An arginine projects from a helix of the target, a PRD domain-containing protein from Clostridioides, placing a positive charge beside a surface rich in methionine, leucine and threonine. The binder is a nanobody that meets this surface with its three CDR loops and part of its framework.

Target sequence: MDTRIMMLYHTGMIDKSTKDYLIYVINQLEAKGFDKESDNMARMITHFAMAISRQQQGKVIDEMDSFLFEDIKNNENYEQAKNLWDEMNLKLSIEFNENEVRFMVLHLSTLIGDK

Starting nanobody: AVQLQASGGGFVQPGGSLRLSCAASGFLPNVLISGWFRQAPGKEREFVSAIREATGSTYYADSVKGRFTISRDNSKNTVYLQMNSLRAEDTATYYCARLALLLDRYYYLPWLKEVWGQGTQVTVSS

Backbone model:
Amino acid sequence: MDTRIMMLYHTGMIDKSTKDYLIYVINQLEAKGFDKESDNMARMITHFAMAISRQQQGKVIDEMDSFLFEDIKNNENYEQAKNLWDEMNLKLSIEFNENEVRFMVLHLSTLIGDK
Amino acid sequence: AVQLQASGGGFVQPGGSLRLSCAASGFLPNVLISGWFRQAPGKEREFVSAIREATGSTYYADSVKGRFTISRDNSKNTVYLQMNSLRAEDTATYYCARLALLLDRYYYLPWLKEVWGQGTQVTVSS
Repeated sequence: MDTRIMMLYHTGMIDKSTKDYLIYVINQLEAKGFDKESDNMARMITHFAMAISRQQQGKVIDEMDSFLFEDIKNNENYEQAKNLWDEMNLKLSIEFNENEVRFMVLHLSTLIGDK
Repeated sequence: AVQLQASGGGFVQPGGSLRLSCAASGFLPNVLISGWFRQAPGKEREFVSAIREATGSTYYADSVKGRFTISRDNSKNTVYLQMNSLRAEDTATYYCARLALLLDRYYYLPWLKEVWGQGTQVTVSS
């Protein structure tokens, strides 16, 4: 079990539904051949947990830098990352704004690059 | 690199007490959560206790609530676990961990780094 998710949950930083969803996501990604112990998995899951919490609280983060977004769109894994996000998003009960989706696609593209 | 060192374990009779310490060597900025986990042989690692650094709020697994107390001494960069009324089922290797908010070097994005210490053995036996 991911101890980051356990610490976040047991200290009230994420709720039970978020904890259960993130464990489900890790299991699904592991089934697709991603290493659940990798640094990029840890970074992606951490960001995802914080992003879900922000959406639940109505909080926003700074808009992604336009140069960074262009780099992301030019990444060879960009299309695969978008498709992976769409798949993961099907089971997510809250709506992500466009900016948060951009950050999620960034994390997923770096995770895909590990393979 | 930051290292955590857990110490204070040992052999104790049921009903006894131990105080575990977790000292950090090196700098780890923006620690959000410090916590304790334990693992008995053949079992999964389980949550024991945590403290939120910003608020000082403390959290406990139901199995230890009322018997264990987590605390910290920021001047010594150390987190403690006072274990009272120890039982045989508390026998385990105890690990401390910290969860720090860092910026990713490549994209400058926030992420939570998990840092673990080597464990300290607690054995409760009559």

Every structure and binding effect here comes from computation, not measurement. Numbering is sequential along each chain and follows no antibody scheme. Each mutant is built on, and compared with, the working design, meaning the best so far.

## Mutant 1

Q: What do I33H and L101V do together?

A: Predicted affinity falls. In CDR1, Ile33 touches target Met7, Leu8, Thr11 and Met13. Histidine adds a hydrogen bond to Thr11 but loses Leu8, and may be too polar for this patch. Position 101, in CDR3, has no steady contact either way.

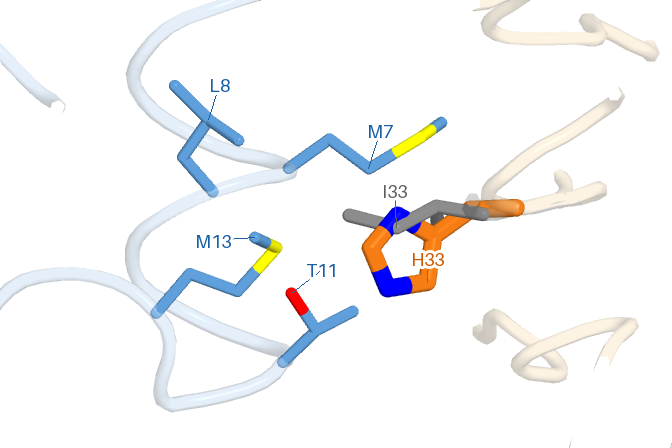
I33H beside target Met7, Leu8, Thr11 and Met13, with the old side chain gray, the new one orange and target residues blue. Dashes in these pictures mark polar contacts in a single prediction; a bond that most other predictions lack is treated as absent in the text.

## Mutant 2

Q: How does L109T in CDR3 fare?

A: It is predicted to be neutral and is not kept. Threonine, though smaller and more polar, rests against target Phe103 as leucine does.

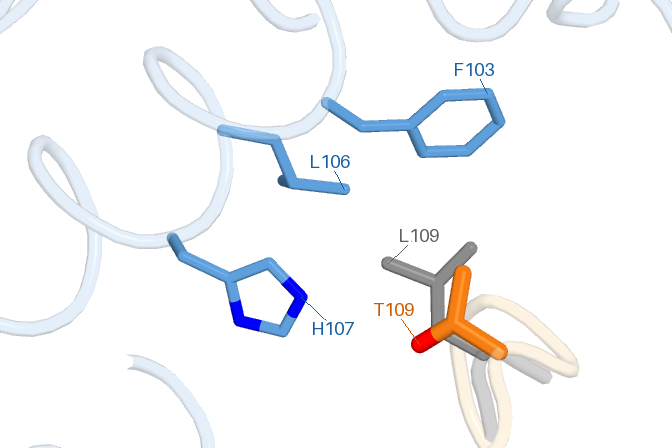
L109T with target Phe103, Leu106 and His107.

## Mutant 3

Q: What follows from L99Q and L109Y in CDR3?

A: The predicted effect is strongly negative. Leu99 lies against target Arg4, Met7 and Leu8, and Leu109 against Phe103. The mutant cannot be placed reliably, so glutamine's polarity and tyrosine's bulk are only possible causes.

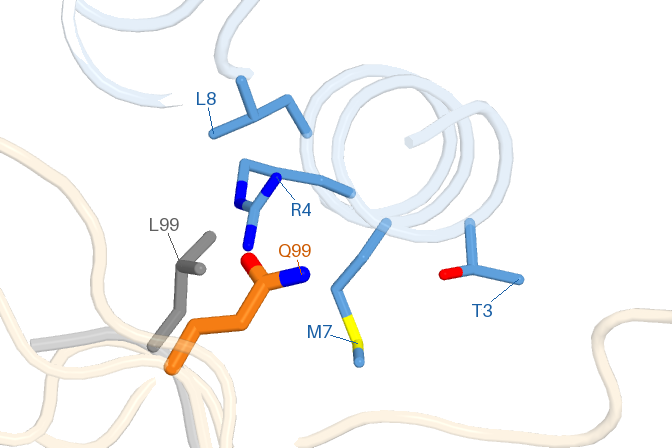
L99Q with target Thr3, Arg4, Met7 and Leu8.

## Mutant 4

Q: What about A50K and Y59L in CDR2?

A: Predicted affinity falls sharply. Ala50 grazes target Thr11, while Tyr59 covers His10 and Thr11. A long, charged lysine may not fit here, but no dependable binding arrangement emerges to check this.

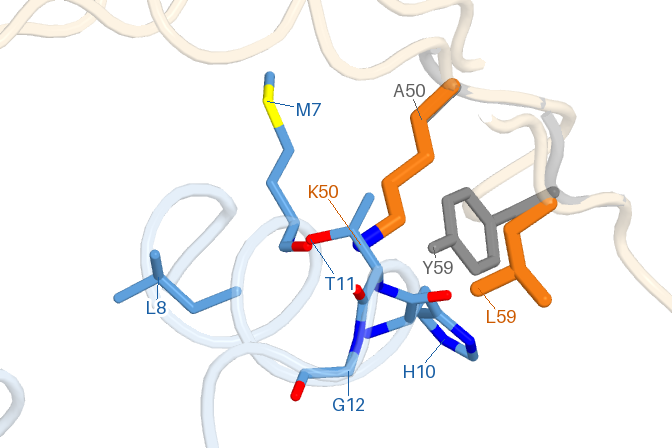
Y59L and A50K overlaid on the working design's pose, near target Met7, His10 and Thr11.

## Mutant 5

Q: What happens with L101V and Y106R?

A: Predicted affinity rises, and both enter the working design. Neither original residue has a steady contact, nor does Val101, and Arg106 sits near the like charge of target Arg43. The benefit may be indirect: binder Lys113 gains a salt bridge to target Asp39, and binder Leu32 reaches Met13.

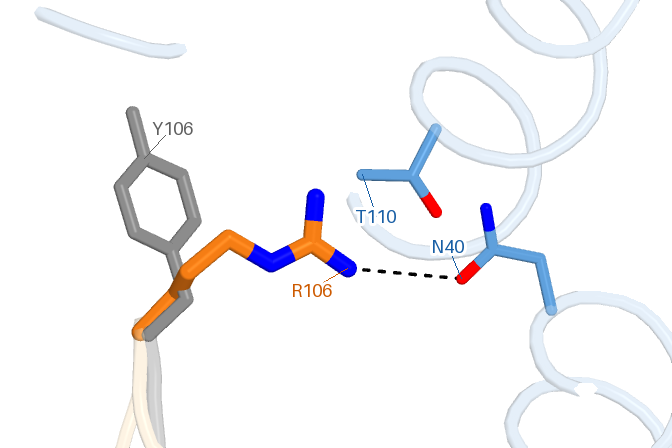
Y106R with target Asn40 and Thr110.

## Mutant 6

Q: How do R52P, R106L, Y107F and L109I combine?

A: They are predicted to be highly deleterious. In CDR2, proline gives up Arg52's hydrogen bond to the target Thr11 backbone and its contact with Met13. Binder Leu106 has no steady partner, and the salt bridge to target Asp39 disappears. Positions 107 and 109 keep their contacts, which points tentatively to the other mutations.

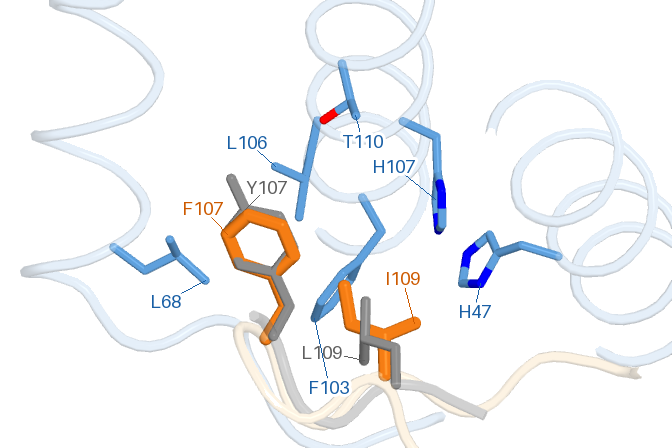
Y107F and L109I with target Leu68, Phe103 and Leu106.

## Mutant 7

Q: What does D104G in CDR3 do?

A: Predicted affinity falls steeply. Glycine removes the carboxylate that pairs with target Arg43, and binder Lys113 loses its salt bridge too. Added flexibility may also loosen the loop.

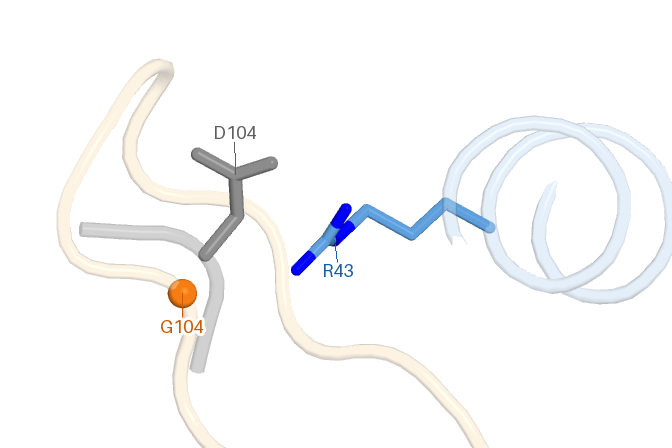
D104G with target Arg43.

## Mutant 8

Q: What comes of L32F and Y59P?

A: The predicted effect is negative. Phe32 still touches target Met13, and Pro59 still meets His10 and Thr11, but binder Leu99 loses target Leu8. Proline offers less surface than tyrosine and may strain the backbone, although its effect is not isolated.

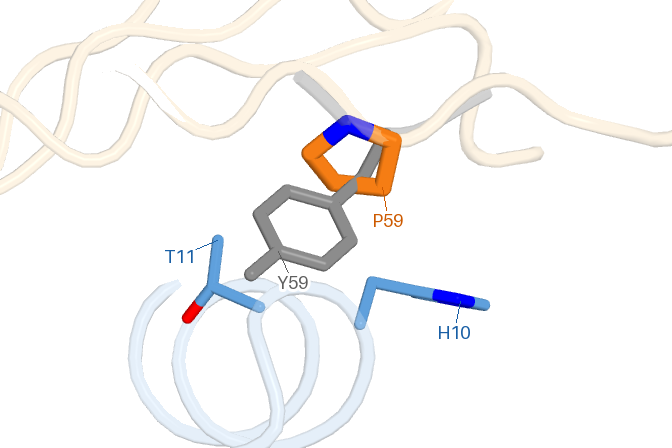
Y59P with target His10 and Thr11.

## Mutant 9

Q: How does L109R fare?

A: It is predicted to be deleterious. Arginine keeps the contact with target Phe103, but binder Tyr107 loses target Leu68. A long, charged side chain may disturb this largely nonpolar corner.

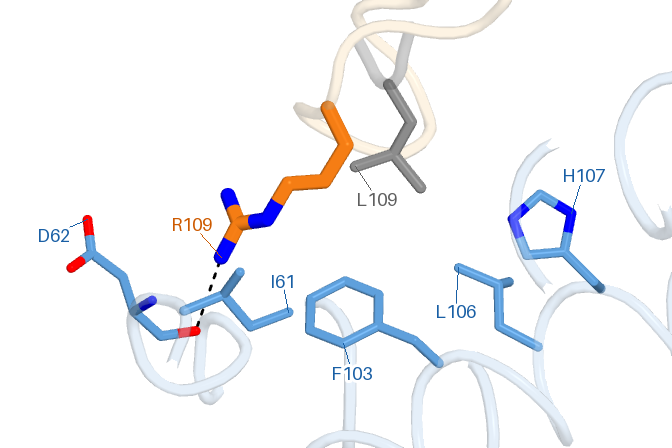
L109R with target Ile61, Asp62, Phe103, Leu106 and His107.

## Mutant 10

Q: What do D104H and R106L do?

A: Their predicted effect is strongly negative. His104 touches target Arg43 without aspartate's salt bridge. Leucine at binder position 106 removes a like charge near Arg43, apparently too little to compensate.

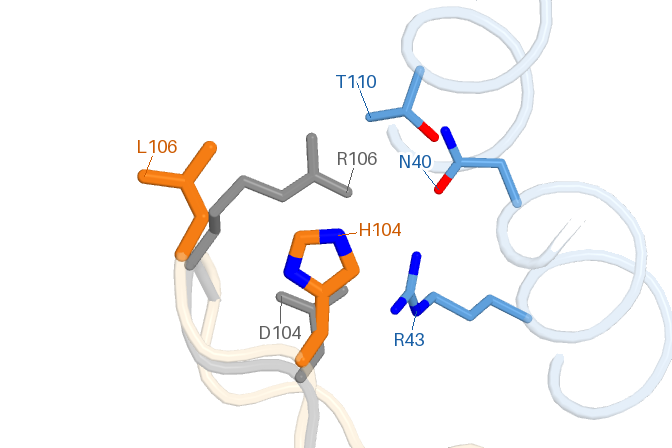
D104H and R106L with target Asn40, Arg43 and Thr110.

## Mutant 11

Q: What does Y107F do alone?

A: It is predicted to be beneficial and joins the working design. The ring keeps target Leu68 and Leu106 and adds Thr110. Without its hydroxyl, it probably settles better against this mostly nonpolar patch.

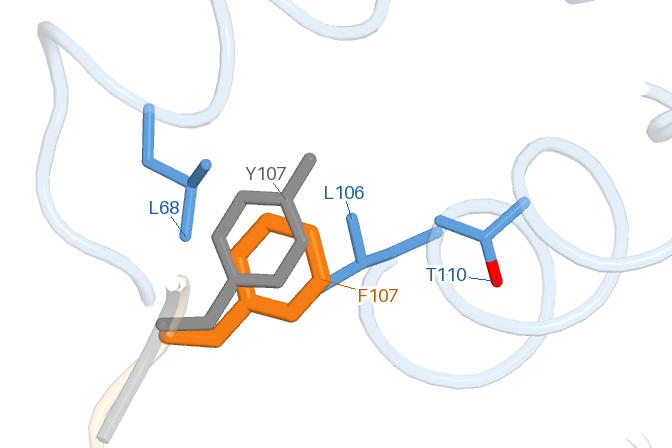
Y107F with target Leu68, Leu106 and Thr110.

## Mutant 12

Q: What about the reversion V101L?

A: Predicted affinity falls. Neither residue holds a target contact, so the interface offers no clear explanation. Valine may suit this version of the loop better.

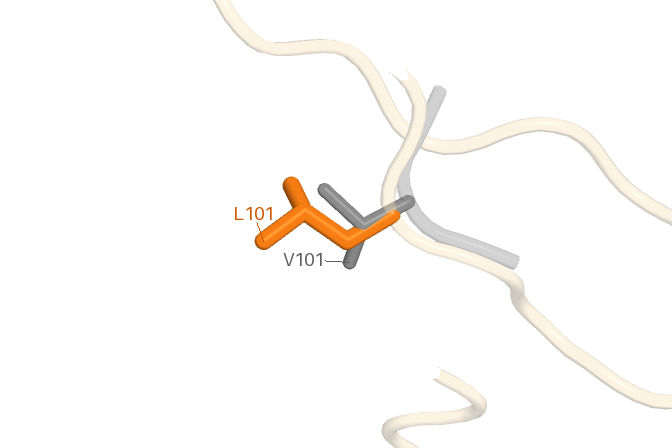
V101L, with no target residue close enough to draw.

## Mutant 13

Q: And L102V, next along CDR3?

A: The predicted effect is strongly negative. Neither side chain steadily touches the target, yet binder Arg106 loses a hydrogen bond to target Asn40, and Phe107 trades target Leu68 for Arg43. This suggests a change in loop shape.

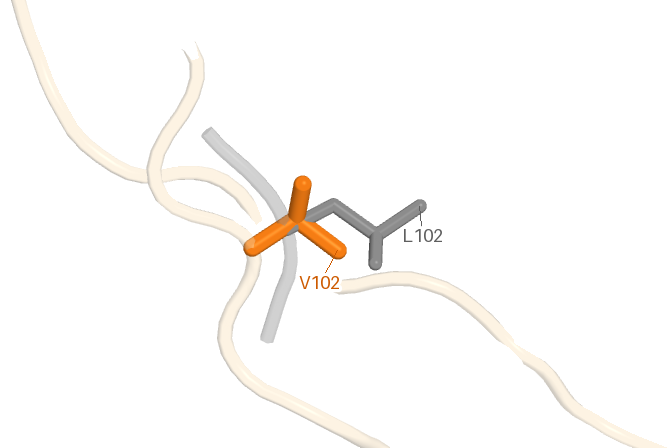
L102V, with no target residue in drawing range.

## Mutant 14

Q: What follows from D104Y?

A: Predicted affinity falls sharply. Tyrosine lies against target Arg43 but cannot form the salt bridge. Together with the glycine and histidine results, this suggests that the negative charge is what matters.

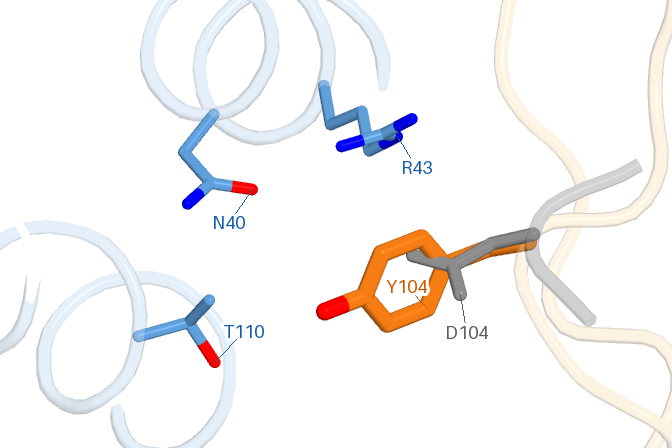
D104Y with target Asn40, Arg43 and Thr110.

## Mutant 15

Q: How do L109T and E114L combine?

A: The predicted effect is positive, and both are kept. Thr109 retains target Phe103, adds His47 and hydrogen-bonds to His107. At the end of CDR3, Leu114 gives up glutamate's hydrogen bond to target Thr3 but rests on Thr3 and Arg4, and removes a like charge near target Asp2. Since L109T alone is neutral in an earlier background, E114L or the pairing may be responsible.

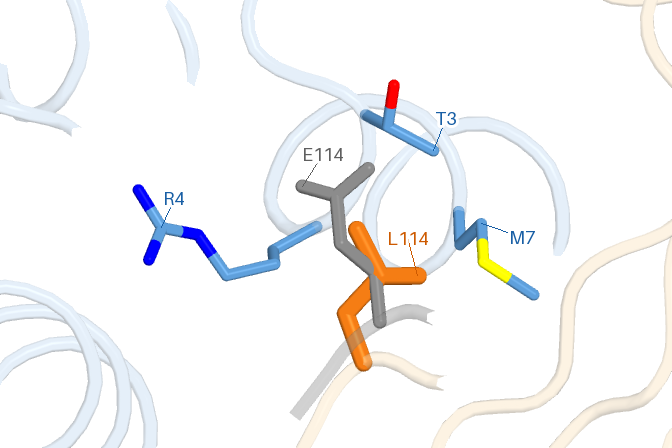
E114L with target Thr3, Arg4 and Met7.

## Mutant 16

Q: What happens with L102V, R106Y, F107Y and T109I?

A: The set is predicted to be highly deleterious. Tyr106 loses the hydrogen bond to target Asn40, and Ile109 loses the one to His107 along with the His47 contact. Tyr107 exchanges target His107 and Thr110 for Leu68, while Val102 has no steady partner. Several losses probably add up.

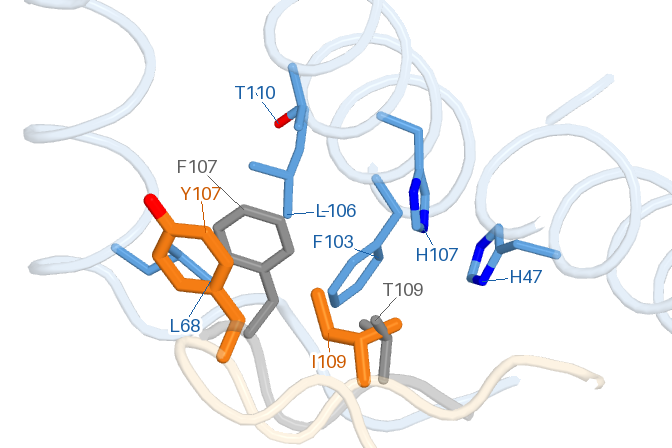
F107Y and T109I with target His47, Leu68, Phe103, His107 and Thr110.

## Mutant 17

Q: What does L103Y in CDR3 do?

A: Predicted affinity falls. Neither leucine nor tyrosine steadily engages the target here, and the contacts leave the result unexplained.

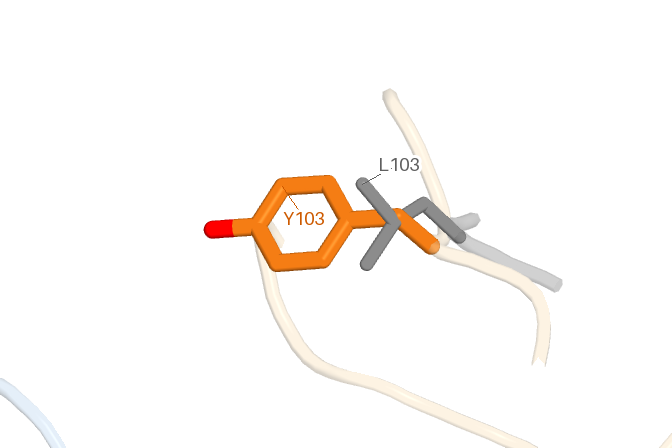
L103Y, with no target residue near enough to show.

## Mutant 18

Q: What comes of I33F, T58A, V101L and L102V?

A: Predicted affinity rises, and all four are kept. Phe33 holds target Thr11 and Met13 but releases Met7 and Leu8, while Leu101 now reaches target Met50. Positions 58 (CDR2) and 102 have no steady contact before or after. Framework residues Phe37, Glu44 and Arg45 gain contacts with target Met6, Met1 and Thr3, respectively. V101L and L102V are each deleterious alone in an earlier design, so their effects seem to depend on context.

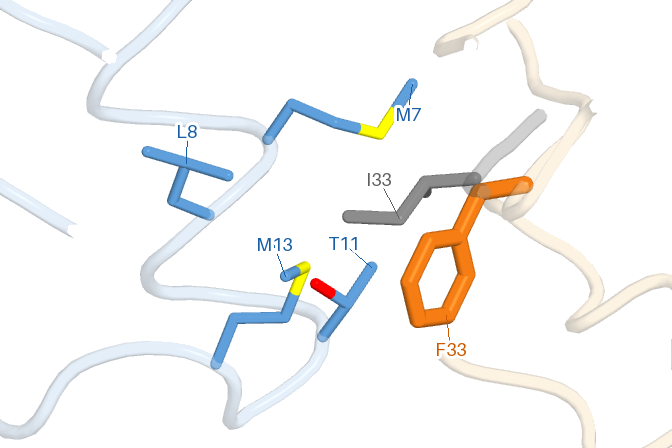
I33F with target Met7, Leu8, Thr11 and Met13.

## What the target wants

Mutant 18 is the best design overall, with a confidently modelled interface and a large predicted improvement over the start. It carries I33F, T58A, L102V, Y106R, Y107F, L109T and E114L.

Final sequence: AVQLQASGGGFVQPGGSLRLSCAASGFLPNVLFSGWFRQAPGKEREFVSAIREATGSAYYADSVKGRFTISRDNSKNTVYLQMNSLRAEDTATYYCARLALVLDRRFYTPWLKLVWGQGTQVTVSS

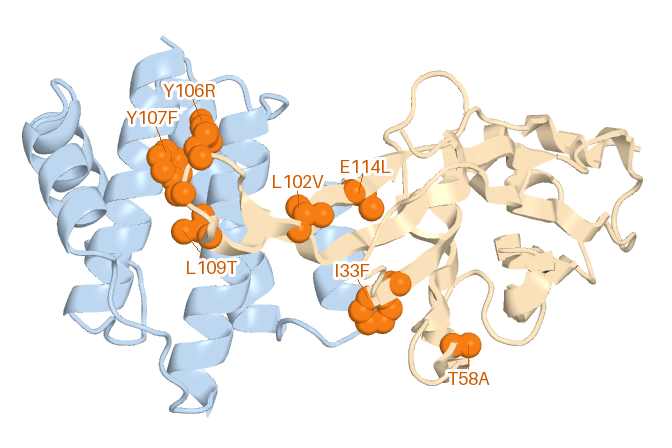
The final complex, with the target pale blue, the binder pale orange and side chains that differ from the start as orange spheres.

The predictions most clearly favor aspartate at binder position 104, paired with target Arg43. Around it they favor nonpolar CDR3 packing: Phe107 on target Leu68, Leu106 and Thr110, and Pro110, Trp111 and Leu112 along the helix bearing Arg43 and Met50. Threonine at 109, against target Phe103, is favored together with leucine at 114. Arg106, which hydrogen-bonds to target Asn40, features in every improved design, though it is never tested alone.

Along the target's first helix and the adjoining loop, the models rely on aromatic or aliphatic side chains at binder positions 33, 37, 47, 59, 99 and 116.

The predictions argue against removing the charge at 104, and against arginine at 109 or tyrosine at 103. Proline at 52 or 59, lysine at 50 and polar residues at 33 or 99 are also suspect, but appear only in combinations. Positions 101 to 103 can matter without touching the target, so they are worth retesting whenever the rest of the binder changes.